# A Minibinder at the Surface of YhbS

The starting design is a 63-residue minibinder with two helices and a C-terminal loop. Its target is YhbS, a predicted N-acetyltransferase from Actinomycetes.

Target sequence: MTRIRSARPGDLHRVQRIEEAAGAAFRALGMDAVAEEEPPPIEHLAEYQRAGRAWVAEERGHVVGYLLVDVVAGGAHVEQVSVDPAHARRGIGRELIQIAEGWARGQGLSNMTLTTFKLVPWNAPYYAKLGFVVLPDGEQPPQLAALRRAEADRGLDAWPRVTMRRPLEQTPWTPGSAQRFLGGTSTGNR

Starting design: MDPLERVKLQIRETKAQIAEAERAGDEERAAALEARLESLRVEFWEIKKEQFGELGPRWFRKT

Here is the predicted structure of the unmutated complex.
Amino acid sequence: MTRIRSARPGDLHRVQRIEEAAGAAFRALGMDAVAEEEPPPIEHLAEYQRAGRAWVAEERGHVVGYLLVDVVAGGAHVEQVSVDPAHARRGIGRELIQIAEGWARGQGLSNMTLTTFKLVPWNAPYYAKLGFVVLPDGEQPPQLAALRRAEADRGLDAWPRVTMRRPLEQTPWTPGSAQRFLGGTSTGNR
Amino acid sequence: MDPLERVKLQIRETKAQIAEAERAGDEERAAALEARLESLRVEFWEIKKEQFGELGPRWFRKT
């Protein structure tokens, strides 16, 4: 049984191991530089954990996936989502993103965004199945465009990447009036 | 020697030493090596930021 919860300081070394393991799949695509990327340092992960913007997926008492979120251009930007390949089955990544969606609604944010590899099957094609849509270059908020430029500047042999967005469409919901009828989707929702 | 390649080699070596300490049940040595690995990871990220810009590359990984 998989449970999504806020990350704790004690999870962060396990989060590093998950990110490292998740990168291994990129070797089969000839993307060794991506596969060999070291995970973020503990102090970087701890910033998300302290801010309440880090979640983990737990199965039988073991952390098997994680999610980090930034706030960028008025949206919840998925900075990283990864699931341990040894425990990856259907739905854990989706559950993590769904929890972040609930958090984003509770923060009053209007959409979710991410940047990802265009052609990698478990990247942009996967997020498209979750309702994310590729943003054309001319439609990106300045903060997302700057992030994309920084990513692009790092490698002329870099694999193509896209920015994707998923709107949070429950616009009629207002805090206090709608929560009693629709159930909780606020930041405190598990 | 390229500083990024130097640090990658040191990381690889440190990971091997951690595995050895864990097999031996040497918890104190493993903890010290984990601390060294973390310092090397910080250095790795700083070198990457220096070589590739302040915002640093973000690689989404998913399984």

The binder's helices lie against an acidic patch formed by target Glu20, Glu37 and Glu38, and against the adjoining run of Pro39, Pro40 and Pro41. Its loop continues past target Arg154 toward the strand bearing Glu79 and Gln80. All structures and effects on binding described here are computed, not measured.

Each step applies one edit to the working design, meaning the best design so far.

## 1. R41K

For the R41K variant, we'd expect much weaker binding than the starting design's. In helix 2, binder Arg41 forms salt bridges with target Glu20 and Glu38, hydrogen-bonds to Gln16 and rests on Pro39. With lysine, no reliable bound arrangement emerges. The charge is retained, so arginine's broad guanidinium group, which can engage several partners at once, probably matters.

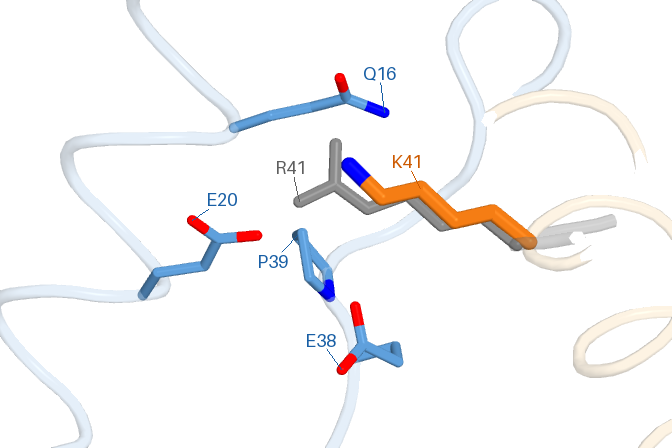
R41K, with the old side chain in gray, the new one in orange, and target Gln16, Glu20, Glu38 and Pro39 in blue. The close-ups each come from a single predicted structure, whose polar contacts are dashed; the text goes by what most predictions agree on, which may be fewer bonds.

## 2. G53Q

G53Q is predicted to bind more loosely than the working design. Neither residue makes a lasting target contact from this loop position. Elsewhere, binder Trp59 leaves target Glu37, while binder Lys62 meets target Ala22. These changes offer no clear explanation, though glycine may permit a backbone turn that glutamine resists.

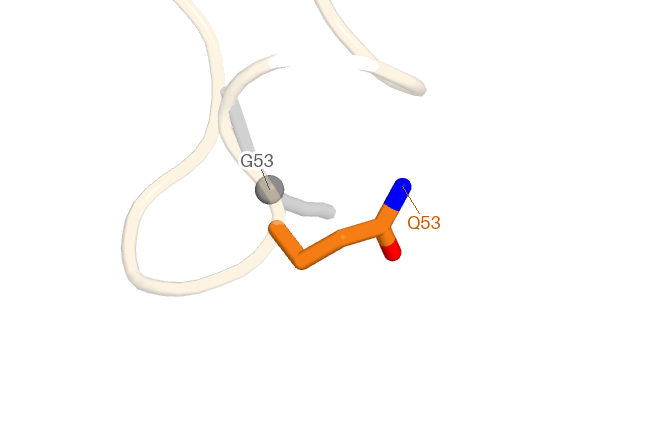
G53Q, with the old binder laid onto the new pose and no target residue near enough to draw.

## 3. K15F

Predicted affinity after K15F is sharply reduced. Binder Lys15 reaches from helix 1 to form salt bridges with target Glu20 and Glu38, whereas the variant cannot be placed with confidence. An aromatic ring is presumably a poor substitute for a positive charge beside these carboxylates.

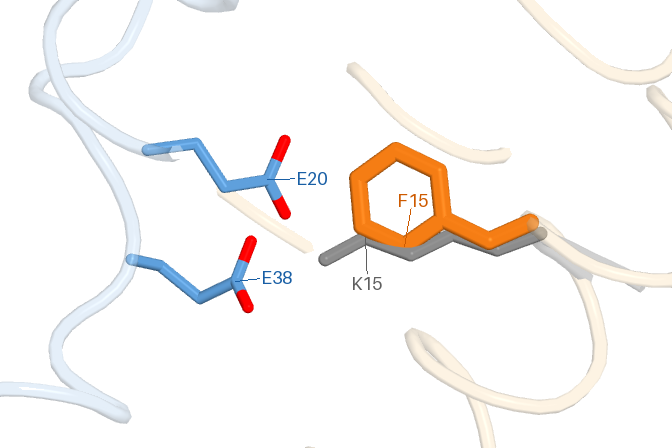
K15F laid onto the earlier design's pose, beside target Glu20 and Glu38.

## 4. F44R

With F44R, we'd expect stronger binding than the working design's. Binder Phe44, in helix 2, lies against target Glu38. Arginine preserves that contact and adds a salt bridge to target Glu37, while binder Arg61 gains contact with target Tyr127. The likely benefit is a better charge match to the acidic loop. F44R is carried forward.

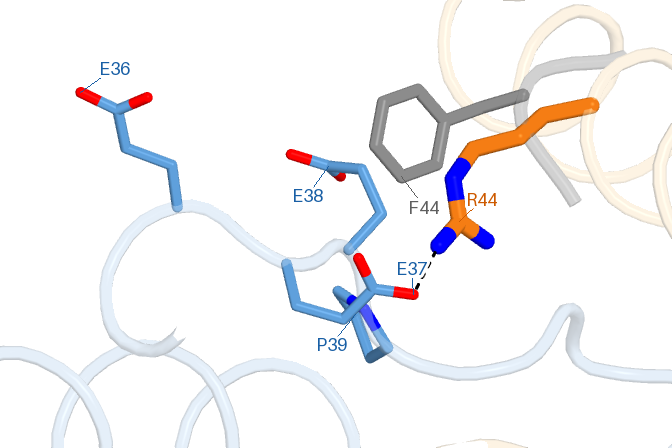
F44R beside target Glu36, Glu37, Glu38 and Pro39.

## 5. K15H

K15H is modelled as binding far more loosely than the working design. Histidine touches and hydrogen-bonds to target Glu38, but lysine's salt bridges are gone. The pose shifts: binder Gly56 and Lys62 lose their backbone hydrogen bonds to target Arg154 and Trp122, and binder Arg61 trades target Tyr127 for Glu19. Histidine seems too short, and too seldom charged, to replace lysine.

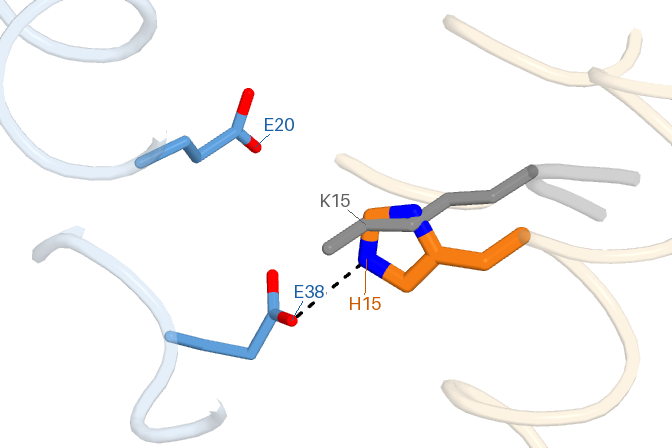
K15H beside target Glu20 and Glu38.

## 6. F60Y

Computed affinity after F60Y is essentially unchanged. In the working design's loop, Phe60 sits against target Val34 and Phe117. Tyrosine keeps those neighbors, adds target Ala33, Glu37 and Leu156, and hydrogen-bonds through its backbone to Gln80. The added contacts bring no evident advantage, and Phe60 stays.

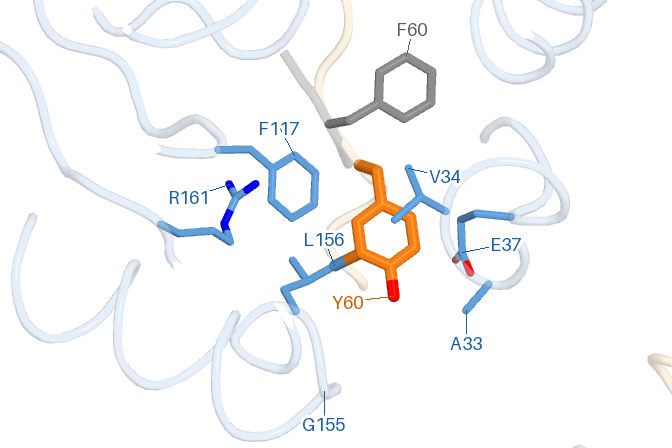
F60Y among target residues including Ala33, Val34, Glu37, Phe117 and Leu156.

## 7. I11H

For I11H, we'd expect weaker binding than the working design's. Binder Ile11, in helix 1, leans on target Glu38. Histidine does so too and adds a hydrogen bond, while new packing appears elsewhere against target Gln16, Ala146 and Leu147. The contacts do not explain the decline; isoleucine may simply suit the binder's helix better.

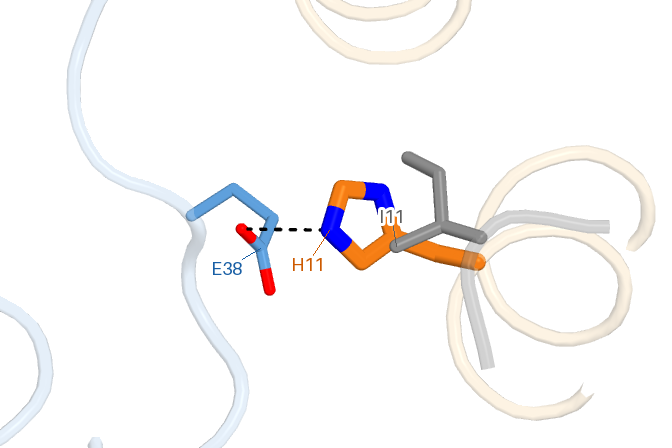
I11H beside target Glu38.

## 8. R61K

R61K is probably indistinguishable from the working design in predicted binding. In the loop, binder Arg61 hydrogen-bonds to the backbone of target Val78, Glu79 and Thr115 and lies against Tyr127. Lysine only grazes target Gln80 and Val81, although binder Leu55 and Arg58 gain contacts with target Ala146 and Arg154, respectively. Arginine's network appears dispensable here, but without a gain the edit is set aside.

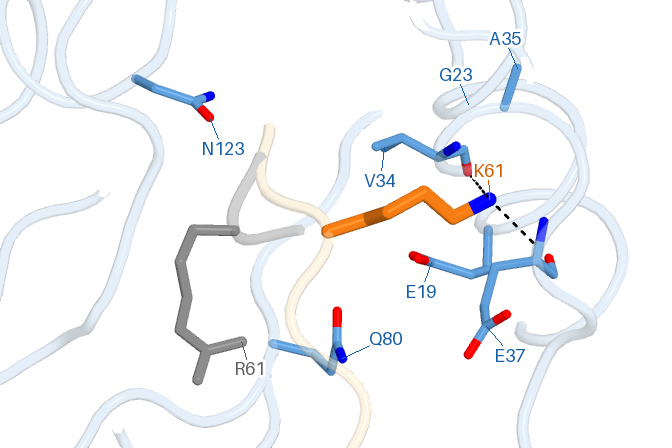
R61K among target residues including Glu19, Val34, Glu37 and Gln80.

## 9. R61Y

Predicted affinity after R61Y stays about level. Like arginine, tyrosine rests against target Glu79 and Thr115, but it lacks the hydrogen bonds to their backbone. Binder Thr63 meanwhile gains hydrogen bonds to target Val81 and Tyr127, suggesting that the loop can exchange one set of contacts for another. The working design keeps Arg61.

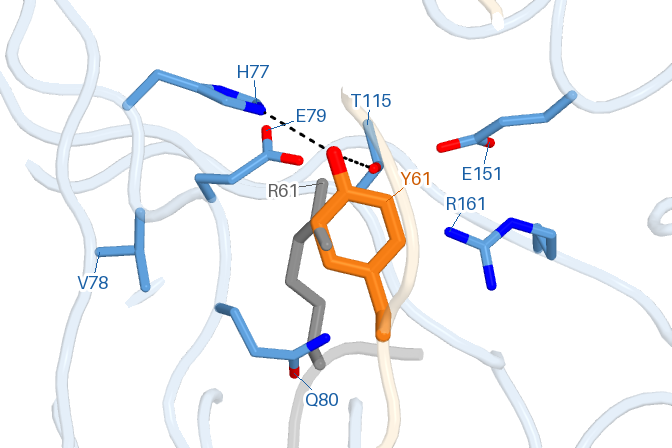
R61Y among target residues including Val78, Glu79, Gln80 and Thr115.

## 10. K15E

We'd expect the K15E variant to bind much more weakly than the working design. The edit puts a negative charge where binder Lys15 pairs with target Glu20 and Glu38, and no convincing complex results. Repulsion probably compounds the loss of the salt bridges.

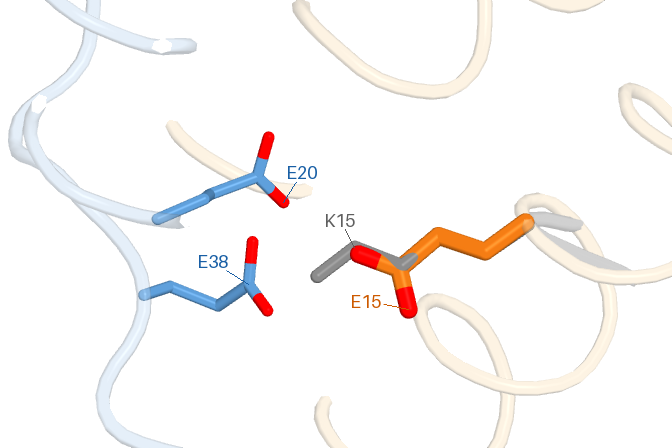
K15E laid onto the earlier design's pose, beside target Glu20 and Glu38.

## 11. W45M

W45M is predicted to bind far more loosely than the working design. Binder Trp45, in helix 2, covers target Pro40, Pro41 and His44. With methionine, the binder's placement becomes uncertain. Proline rings stack well on aromatic faces, and a slender, flexible side chain probably cannot supply that surface, even though it is hydrophobic.

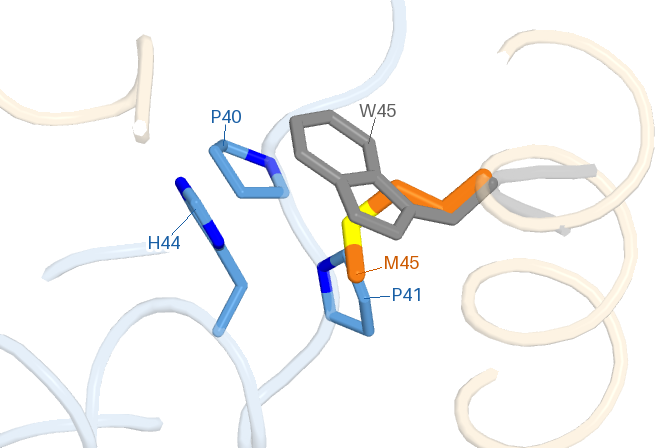
W45M laid onto the earlier design's pose, beside target Pro40, Pro41 and His44.

## 12. L55M

Modelled affinity after L55M is about the same. In the working design's loop, Leu55 only brushes target Ala146, Ala150 and Arg154. Methionine settles against Ala150, and other loop residues pick up contacts with target Leu147, Glu19 and Ser82. Either nonpolar side chain seems adequate, and Leu55 remains.

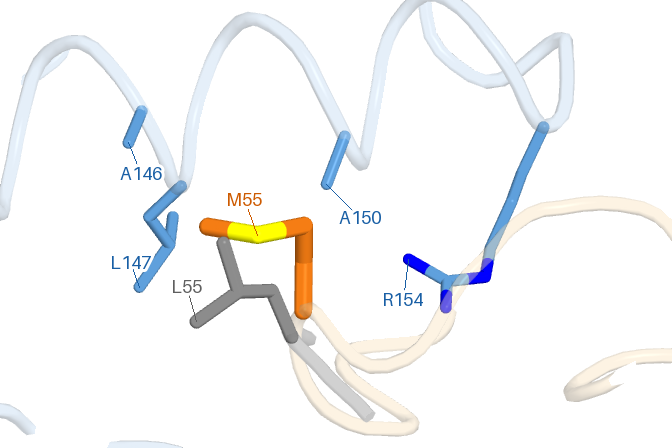
L55M beside target Ala146, Leu147, Ala150 and Arg154.

## 13. E38M

For E38M, we'd expect much weaker binding than the working design's. The binder's own Glu38, in helix 2, hydrogen-bonds to target Gln16 and the backbone of Ile42, while touching Pro41 and Ile42. The variant finds no dependable pose. Methionine is a poor hydrogen-bond acceptor and probably leaves those target donors unsatisfied.

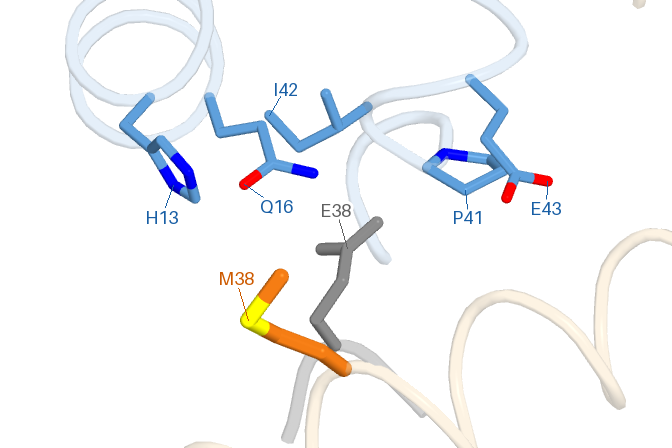
E38M beside target His13, Gln16, Pro41, Ile42 and Glu43.

## 14. K62I

K62I is predicted to bind about as tightly as the working design. Binder Lys62, near the loop's end, hydrogen-bonds through its backbone to target Trp122. Isoleucine merely skims the target around Glu79, Gln80 and Thr115, and binder Arg61 loses contact with target Tyr127. Lysine's charge apparently contributes little, but the edit offers no gain and is not adopted.

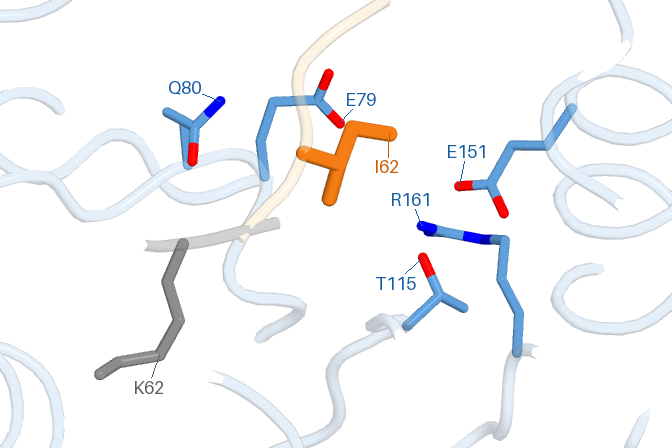
K62I, with the old binder laid onto the new pose, near target Glu79, Gln80, Thr115, Glu151 and Arg161.

## 15. K48L

Predicted affinity after K48L is improved. Binder Lys48, in helix 2, forms a salt bridge with target Glu37; leucine instead lies against target Arg154. Binder Leu55 and Thr63 gain contacts with target Leu147 and Val81, although binder Arg61 leaves target Tyr127 and binder Arg44 comes near the like-charged Arg154.

Because Arg44 already pairs with Glu37, the lysine may be redundant. Leucine could suit the aliphatic stem of Arg154 while removing a positive charge from its vicinity. K48L joins F44R in the working design.

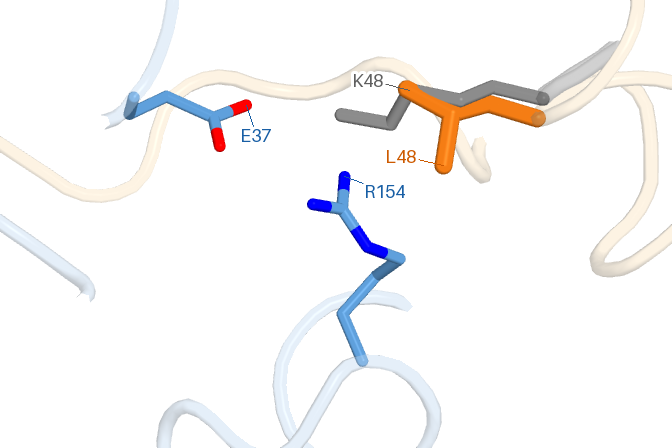
K48L beside target Glu37 and Arg154.

## 16. R41P

With R41P, we'd expect far weaker binding than the working design's. The edit removes the side chain that engages target Gln16, Glu20, Glu38 and Pro39, leaving no well-defined binding mode. Proline may also distort helix 2, but helix-compatible lysine fares badly too, so losing arginine could be explanation enough.

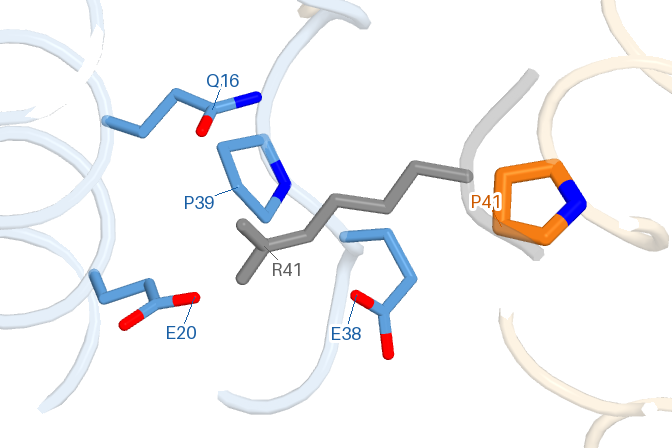
R41P beside target Gln16, Glu20, Glu38 and Pro39.

## 17. G56N

G56N is modelled as binding more loosely than the working design. In the loop, binder Gly56 hydrogen-bonds through its backbone to target Arg154. Asparagine instead makes glancing contact with target His44, Tyr48 and Asp70. Binder Leu55 leaves target Leu147 and Ala150, while binder Trp59 meets target Leu156. Glycine probably allows the backbone shape that holds this segment against the target helix.

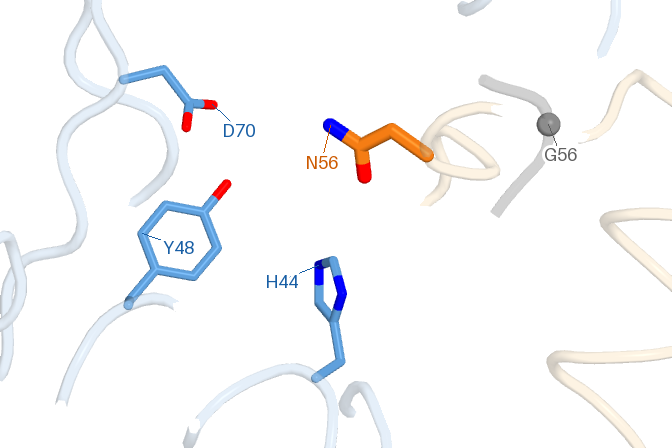
G56N, with the old binder laid onto the new pose, near target His44, Tyr48 and Asp70.

## The resulting design

The best design overall carries F44R and K48L. Its interface is modelled with confidence, and its predicted binding is far better than the starting design's.

Final sequence: MDPLERVKLQIRETKAQIAEAERAGDEERAAALEARLESLRVERWEILKEQFGELGPRWFRKT

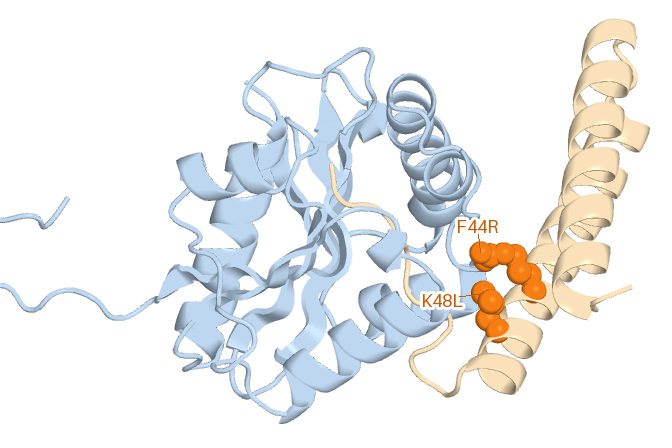
The whole final complex, with the target in pale blue, the binder in pale orange and the side chains that differ from the start as orange spheres.

## What this target wants from a binder

The predictions favor an interface carried by the binder's helices. Binder Lys15 and Arg41 supply long, positive side chains to target Glu20 and Glu38, and at position 41 charge alone is insufficient. Binder Glu38 provides hydrogen-bond acceptors for target Gln16 and the Ile42 backbone, while binder Trp45 offers a broad aromatic face to target Pro40, Pro41 and His44. Every replacement tried at these positions is predicted to be very costly.

Around this core, the predictions favor arginine at binder position 44 to pair with target Glu37 and, with that arginine present, leucine at 48 against target Arg154. Isoleucine is preferred to histidine at binder position 11. In the binder's loop, positions 55, 60, 61 and 62 tolerate the replacements tried, whereas 53 and 56 do better as glycine.

The predictions argue against removing or reversing the core charges, shrinking the tryptophan or replacing the loop glycines. They also caution against choosing an edit merely because it adds contacts.